Student: The target is a DUF2203 family protein from Chloroflexota.

Target sequence: MMESDQFTLDEANALVPWLAETFRKLELVRQEYVTLQERISDLAKRSGSDDETAQLAASAELLARQIEEAVEDILDRGIIVRDVAIGLVDFPSQREGREVYLCWIGGEERIDFWHETNRGFSHRERL

Starting binder: MNILFIRLYREVRRIRRRLRSNLKGVIKAALRIAFVLAFLFGDPDLTYYAARLQAALDDDDSDDEEKIEALERLFEYLEEYVERRI

Predicted structure:
């Protein structure tokens, strides 16, 4: 079953720079998206031009697509997403012959923690 | 209501129709949409429902009814969210 595909520690660590960059970009795109939505809302209150509102909406759609693609890329690699805003993910892995999760959160330089598949971030243990 | 939210919500409704024929595919698509929406709107309840659904998918011991229940909680939350915003 493809769900038994797992990462070694080295494979997961090789993805950390990519994850860090992905989450950094996601936060920047989210901020720009929110700014555009505020501008669209302001125009709607003033009965602004339908053309201008449509152009801003198209720009917001491009930003939303970047977010959708980034989340899809993470999920398609078999990485478990727990919370995008803080960059919390788990990697399915093996430890002493059983499935565990390698745990990473945005800001960490590398993967140093793991937890059982029925536990979460607050119960993670150092490798 | 935000155009992106409405379009992604409509996608959720469309994939929901295939629940009985492709449960894992529906769950994965719903998770993608839920995480995107939770991130964009900063909604901790949506994050919670997505996390519950992911946990049900990860649990080899959970049966299909447990997975379907978690998925229906997420769908119900999204429907209530849309109804409040109309």

Tutor: All structures and effects here are computed predictions, with nothing measured in a lab.

Student: Say we engineer D to T at position 63 into the binder. Gain, loss, or no real change in binding?

Tutor: A predicted loss. Neither side chain at this loop position keeps in contact with the target, so the contacts don't explain it. The starting binder remains the incumbent, our best design so far.

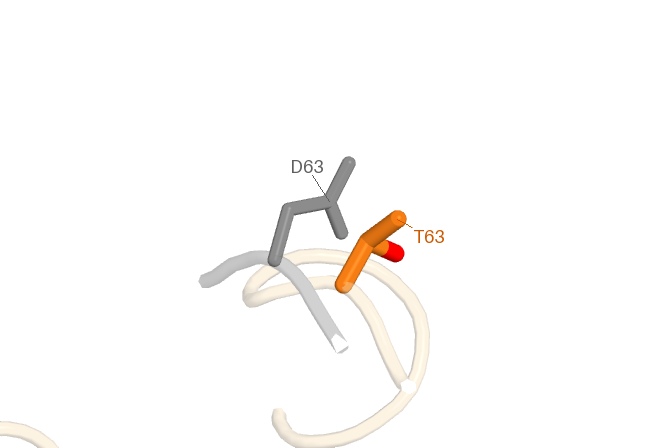
D to T at position 63, old side chain gray and new orange; target residues, otherwise blue, are too distant to appear. Only one of the repeated predictions is pictured each time, with dashes for its possible hydrogen bonds; the discussion ignores those that don't recur across predictions.

Student: Is K to E at position 24, with V to E at position 36, an upgrade?

Tutor: No, a severe predicted downgrade, with no reliable placement on the target. In the incumbent's helix 2, K24 forms a salt bridge with target E3, and V36 nestles against target I67, E68 and V71. Both glutamates would face like charges, and the second would enter a largely oily patch. Either could be responsible.

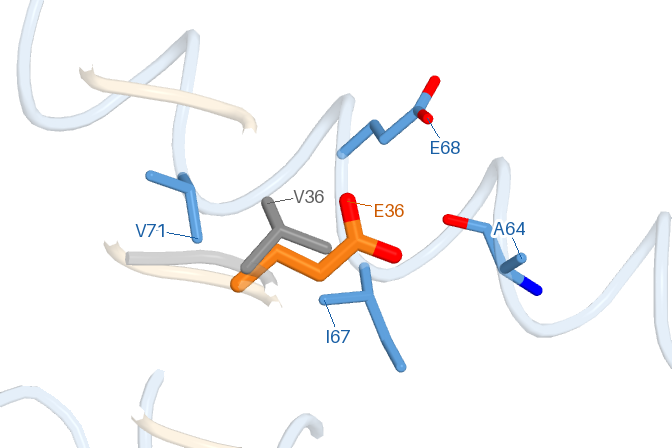
V to E at position 36, with target A64, I67, E68 and V71.

Student: Assess whether L to K at position 8, with V to E at position 36, damages binding.

Tutor: It does; predicted binding suffers badly, again without a trustworthy pose. Binder L8, in helix 1, only grazes target E68. The mutation shared with the previous mutant is the likelier culprit, though it is never tested alone.

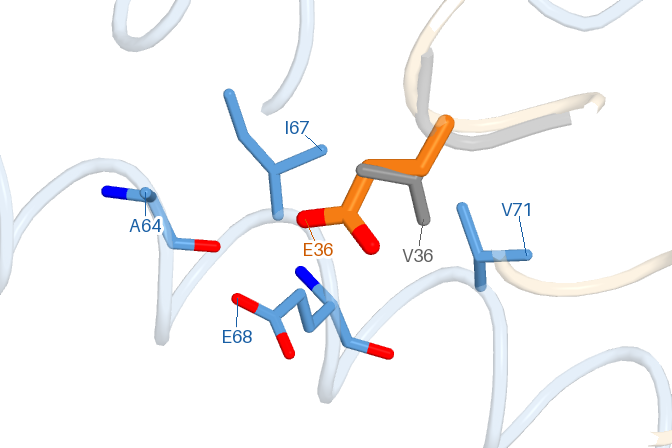
V to E at position 36, overlaid on the incumbent's pose, with target A64, I67, E68 and V71.

Student: In your view, is Q to M at position 54 a gain or a loss?

Tutor: Seemingly a large loss, as modelled. Binder Q54, in helix 3, rests against target I80. Methionine keeps that contact and reaches target L75, but the salt bridge from binder D58 to target R82 disappears. The extra oily contact may come at the expense of a polar arrangement nearby.

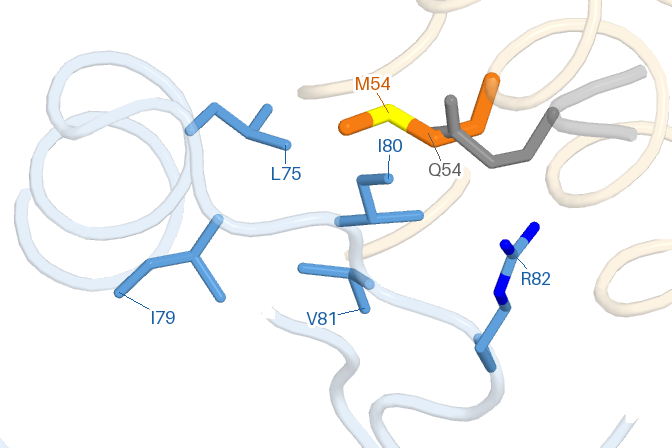
Q to M at position 54, with target L75, I79, I80, V81 and R82.

Student: Say we introduce I to R at position 6. Gain, loss, or no real change?

Tutor: A computed loss. Neither residue holds on to the target, so the contacts offer no reason. Another positive charge might unsettle the arginine-rich helix 1, but that is a guess.

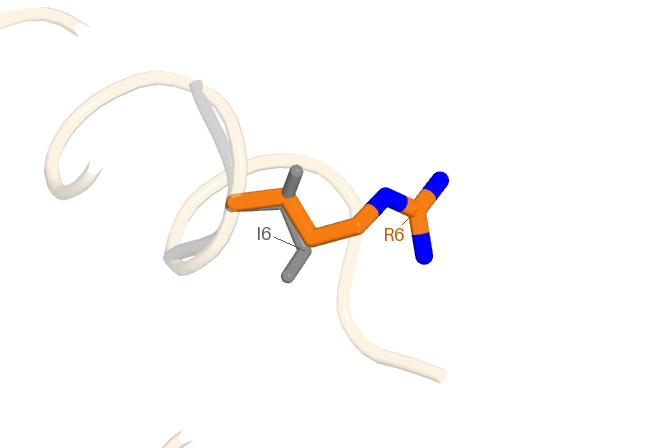
I to R at position 6, with no target residue near enough to show.

Student: Is F to V at position 35 an upgrade?

Tutor: No, a predicted downgrade. From helix 2, binder F35 reaches V81 on a target strand. Valine touches target V71 instead, and is probably too short to fill this hydrophobic space.

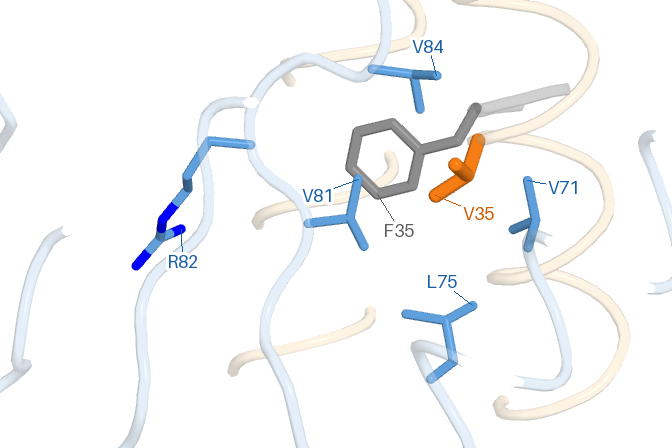
F to V at position 35, with target V71, L75, V81, R82 and V84.

Student: Assess whether D to N at position 58 damages binding.

Tutor: It doesn't; predicted binding is about stable, and the incumbent stays. Binder D58, in helix 3, pairs with the charge of target R82 and leans on Y101. Neutral asparagine touches target I80 instead, while binder Q54 gains a hydrogen bond to the backbone of target V81, perhaps compensating. So losing this salt bridge alone probably doesn't explain the methionine mutant.

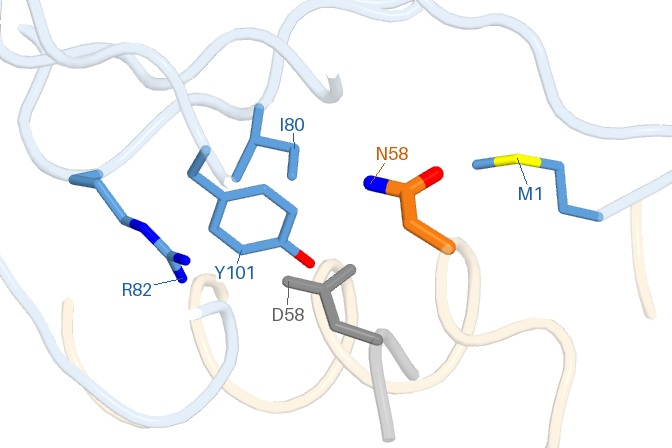
D to N at position 58, with target M1, I80, R82 and Y101.

Student: Would you call F to W at position 39, with L to F at position 40, a gain or a loss?

Tutor: Seemingly a heavy loss; the prediction finds no dependable pose. In helix 2, binder F39 sits among target L26, R30, I67, V84 and A85, and binder L40 meets target Y33 and I67. Enlarging both plausibly overfills a snug site, though their effects can't be separated.

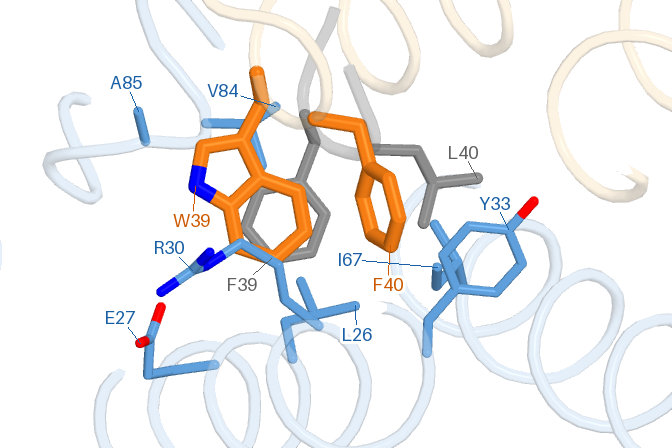
F to W at position 39 and L to F at position 40, with target L26, E27, R30, Y33, I67, V84 and A85.

Student: Say we engineer in R to V at position 7. Gain, loss, or no real change?

Tutor: A predicted loss. Binder R7, in helix 1, makes a salt bridge with target E61, whereas valine makes no lasting contact. Binder V36 also loses target V71. Binder R32 gains contact with target E68 and a salt bridge to E72, and binder T47 meets target D83, but apparently these don't make up for it.

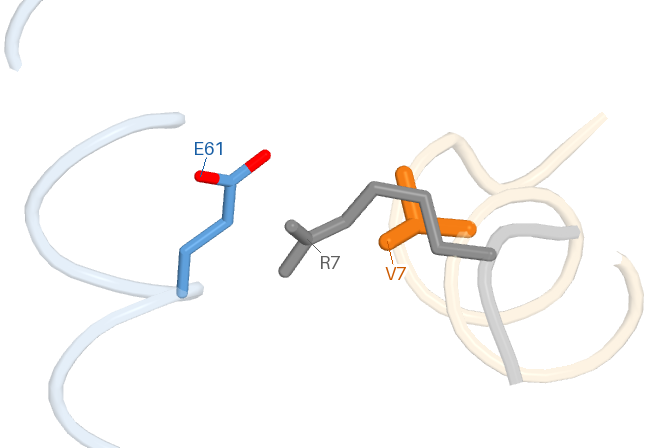
R to V at position 7, with target E61.

Student: Is F to L at position 39 an upgrade?

Tutor: No, a downgrade in the model. Leucine keeps target L26 and R30 but gives up I67, V84 and A85, although binder F35 picks up target L75. The phenyl ring seems to span this pocket in a way leucine cannot.

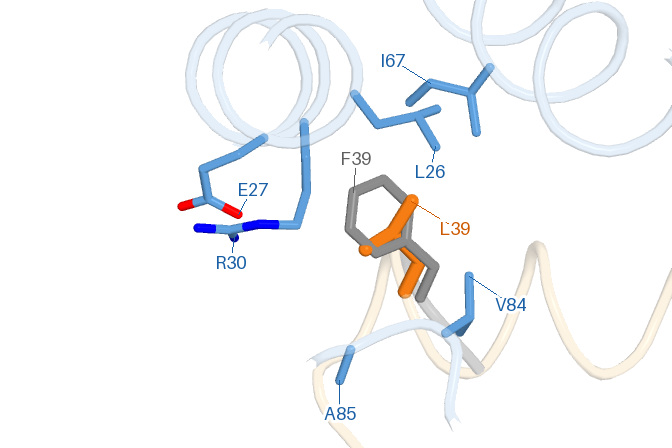
F to L at position 39, with target L26, E27, R30, I67, V84 and A85.

Student: Assess whether L to H at position 8, with F to Y at position 35, damages binding.

Tutor: It does; modelled binding suffers. Histidine loses leucine's faint touch on target E68. Tyrosine stays against target V81 and hydrogen bonds to its backbone, and binder R32 gains target L75. Those contacts don't account for the decline, and neither mutation can be singled out.

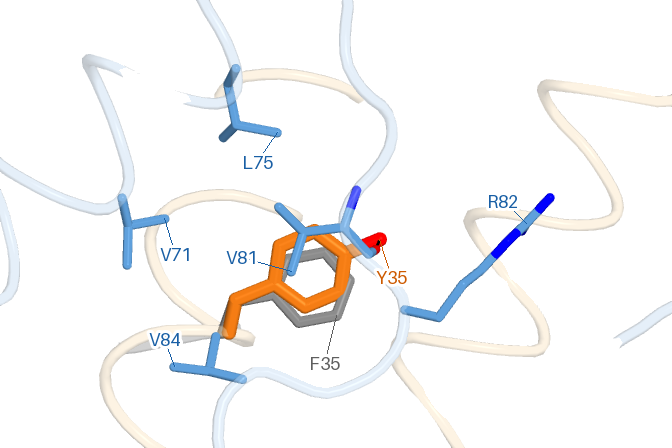
F to Y at position 35, with target V71, L75, V81, R82 and V84.

Student: In your view, is L to N at position 4 a gain or a loss?

Tutor: Seemingly a loss, by prediction. Binder L4, in helix 1, lies against target Y33 and A64. Asparagine merely brushes target Y33, Q37, A60 and E61, while binder T47 gains target D83. A small polar group probably covers this nonpolar spot poorly.

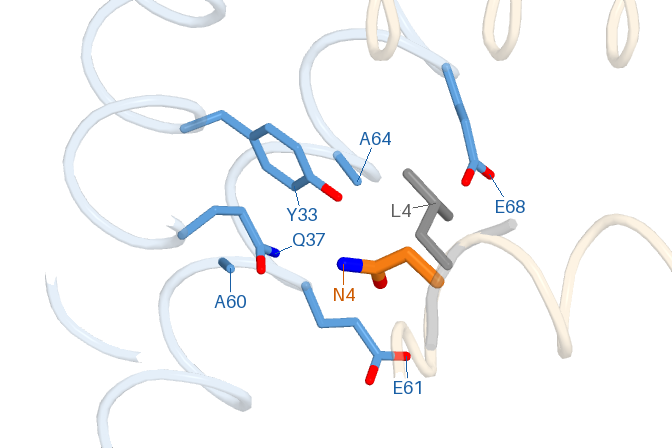
L to N at position 4, with target Y33, Q37, A60, E61, A64 and E68.

Student: Say we combine K to R at position 24 with F to L at position 35. Gain, loss, or no real change?

Tutor: No real change is predicted, so neither is kept. Arginine drops the salt bridge to target E3, while leucine retains target V81 and adds V71 and L75. Binder R32 also meets L75, and binder D60 no longer sits near the like charge of target E99. Gains and losses may cancel.

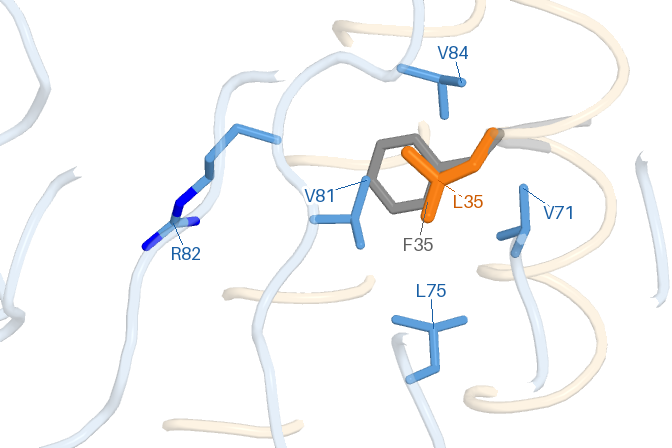
F to L at position 35, with target V71, L75, V81, R82 and V84.

Student: Is R to Y at position 32 an upgrade?

Tutor: No, a steep predicted downgrade. Binder R32, in helix 2, lies along target E72, but the tyrosine mutant has no convincing pose. A rigid ring may not fit where a flexible chain can bend aside.

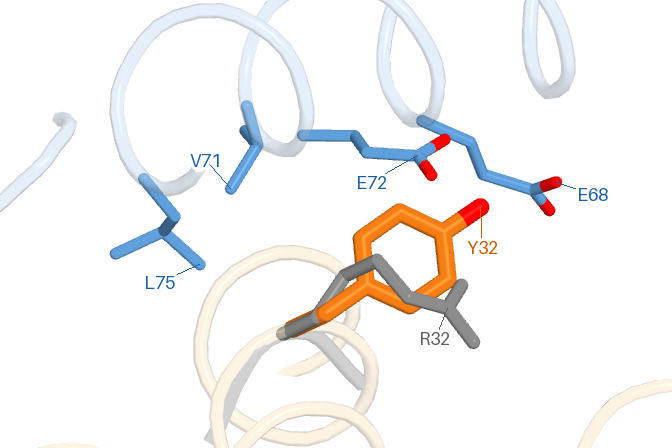
R to Y at position 32, with target E68, V71, E72 and L75.

Student: Assess whether R to V at position 32 damages binding.

Tutor: It doesn't; predicted binding improves, and this mutant becomes the incumbent. Valine fits against target E68 as well as E72, and binder K28 now lies against E72, forming salt bridges with it and target D76. Binder V36 loses target V71, and binder Q54 loses target I80. A compact side chain may leave room for the lysine, one turn away, to reach these acids.

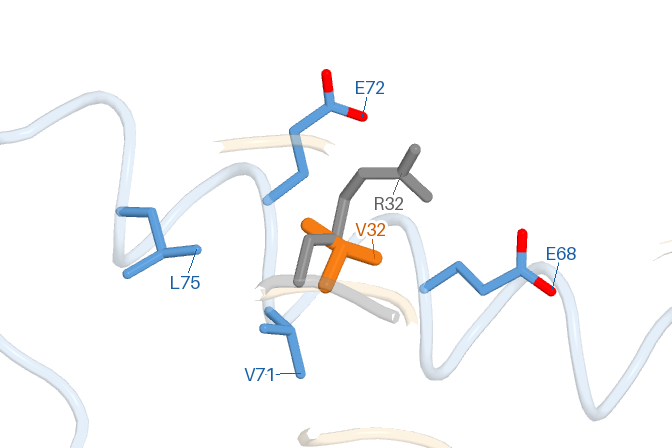
R to V at position 32, with target E68, V71, E72 and L75.

Student: Would you call R to E at position 7, with F to N at position 35, a gain or a loss?

Tutor: Seemingly a loss in computed binding. In the new incumbent, R7 forms salt bridges with target E61 and E68, despite nearby target R65, and F35 contacts target V71, V81 and V84. Glutamate puts a like charge against E61, and asparagine keeps only V84. Both plausibly hurt, even though binder N2 gains a hydrogen bond to target Q37 and binder Q54 regains target I80.

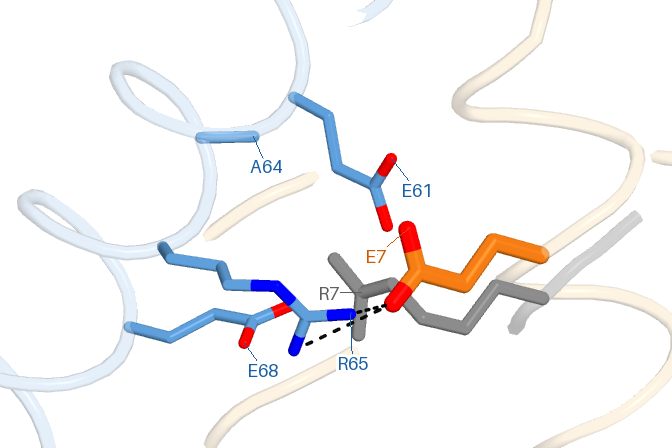
R to E at position 7, with target E61, A64, R65 and E68.

Student: Say we introduce L to F at position 4. Gain, loss, or no real change?

Tutor: A large predicted gain, making this the incumbent, with V32 retained. Leucine touches target Y33 and A64, and phenylalanine only A64, so the contacts alone don't explain it. A broad ring may cover the surface around that small alanine better, which would fit asparagine's poor showing.

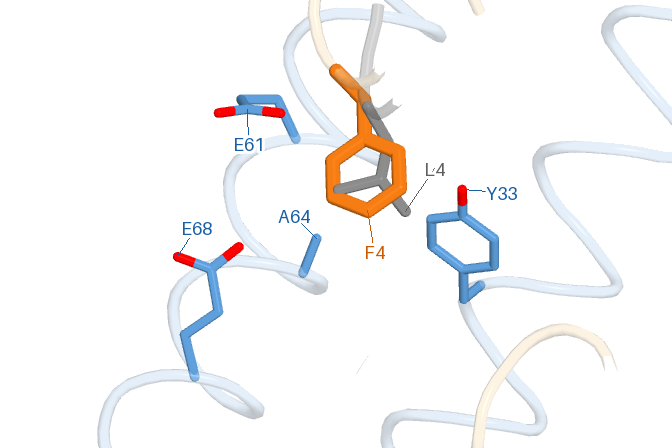
L to F at position 4, with target Y33, E61, A64 and E68.

Student: Is M to N at position 1, with I to L at position 15, an upgrade?

Tutor: Yes, a predicted upgrade, and both are kept. At the binder's tip, methionine skims target Q37 and A57; asparagine skims those plus I40 and A60. Position 15, in helix 1, has no stable target contact either way. Such light contacts don't reveal why the pair helps or which mutation matters.

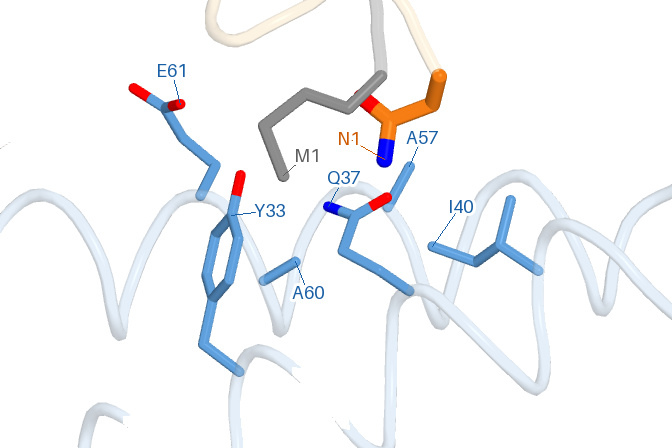
M to N at position 1, with target Y33, Q37, I40, A57, A60 and E61.

Student: Which design is best overall?

Tutor: That last mutant, predicted to be far better than the start. It carries M to N at position 1, L to F at position 4, I to L at position 15 and R to V at position 32.

Final binder: NNIFFIRLYREVRRLRRRLRSNLKGVIKAALVIAFVLAFLFGDPDLTYYAARLQAALDDDDSDDEEKIEALERLFEYLEEYVERRI

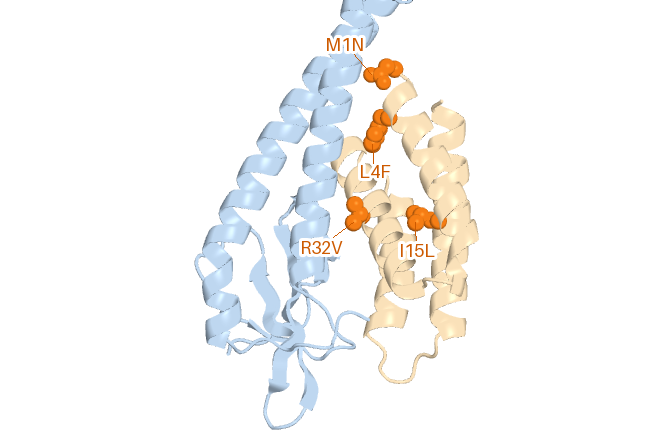
The final complex, target pale blue and binder pale orange, with side chains that differ from the start as orange spheres.

Student: What does this target want from a binder?

Tutor: The predictions favor a closely fitted hydrophobic face on binder helix 2: compact valines at 32 and 36, phenylalanine or perhaps leucine at 35, phenylalanine at 39 and leucine at 40. On helix 1, they favor phenylalanine at 4, over target A64.

Around that core, they favor complementary charges, with binder R7 facing target E61 and E68, and binder K28 facing target E72 and D76. Binder Q54 and D58 make polar contacts around target R82, though the charge at 58 appears dispensable.

They disfavor tyrosine at 32, methionine at 54, asparagine at 4, valine at 7 or 35, leucine at 39, enlarging 39 and 40 together, and probably an acid at 36. Even positions away from the target, such as 6 and 63, can cost predicted binding when changed.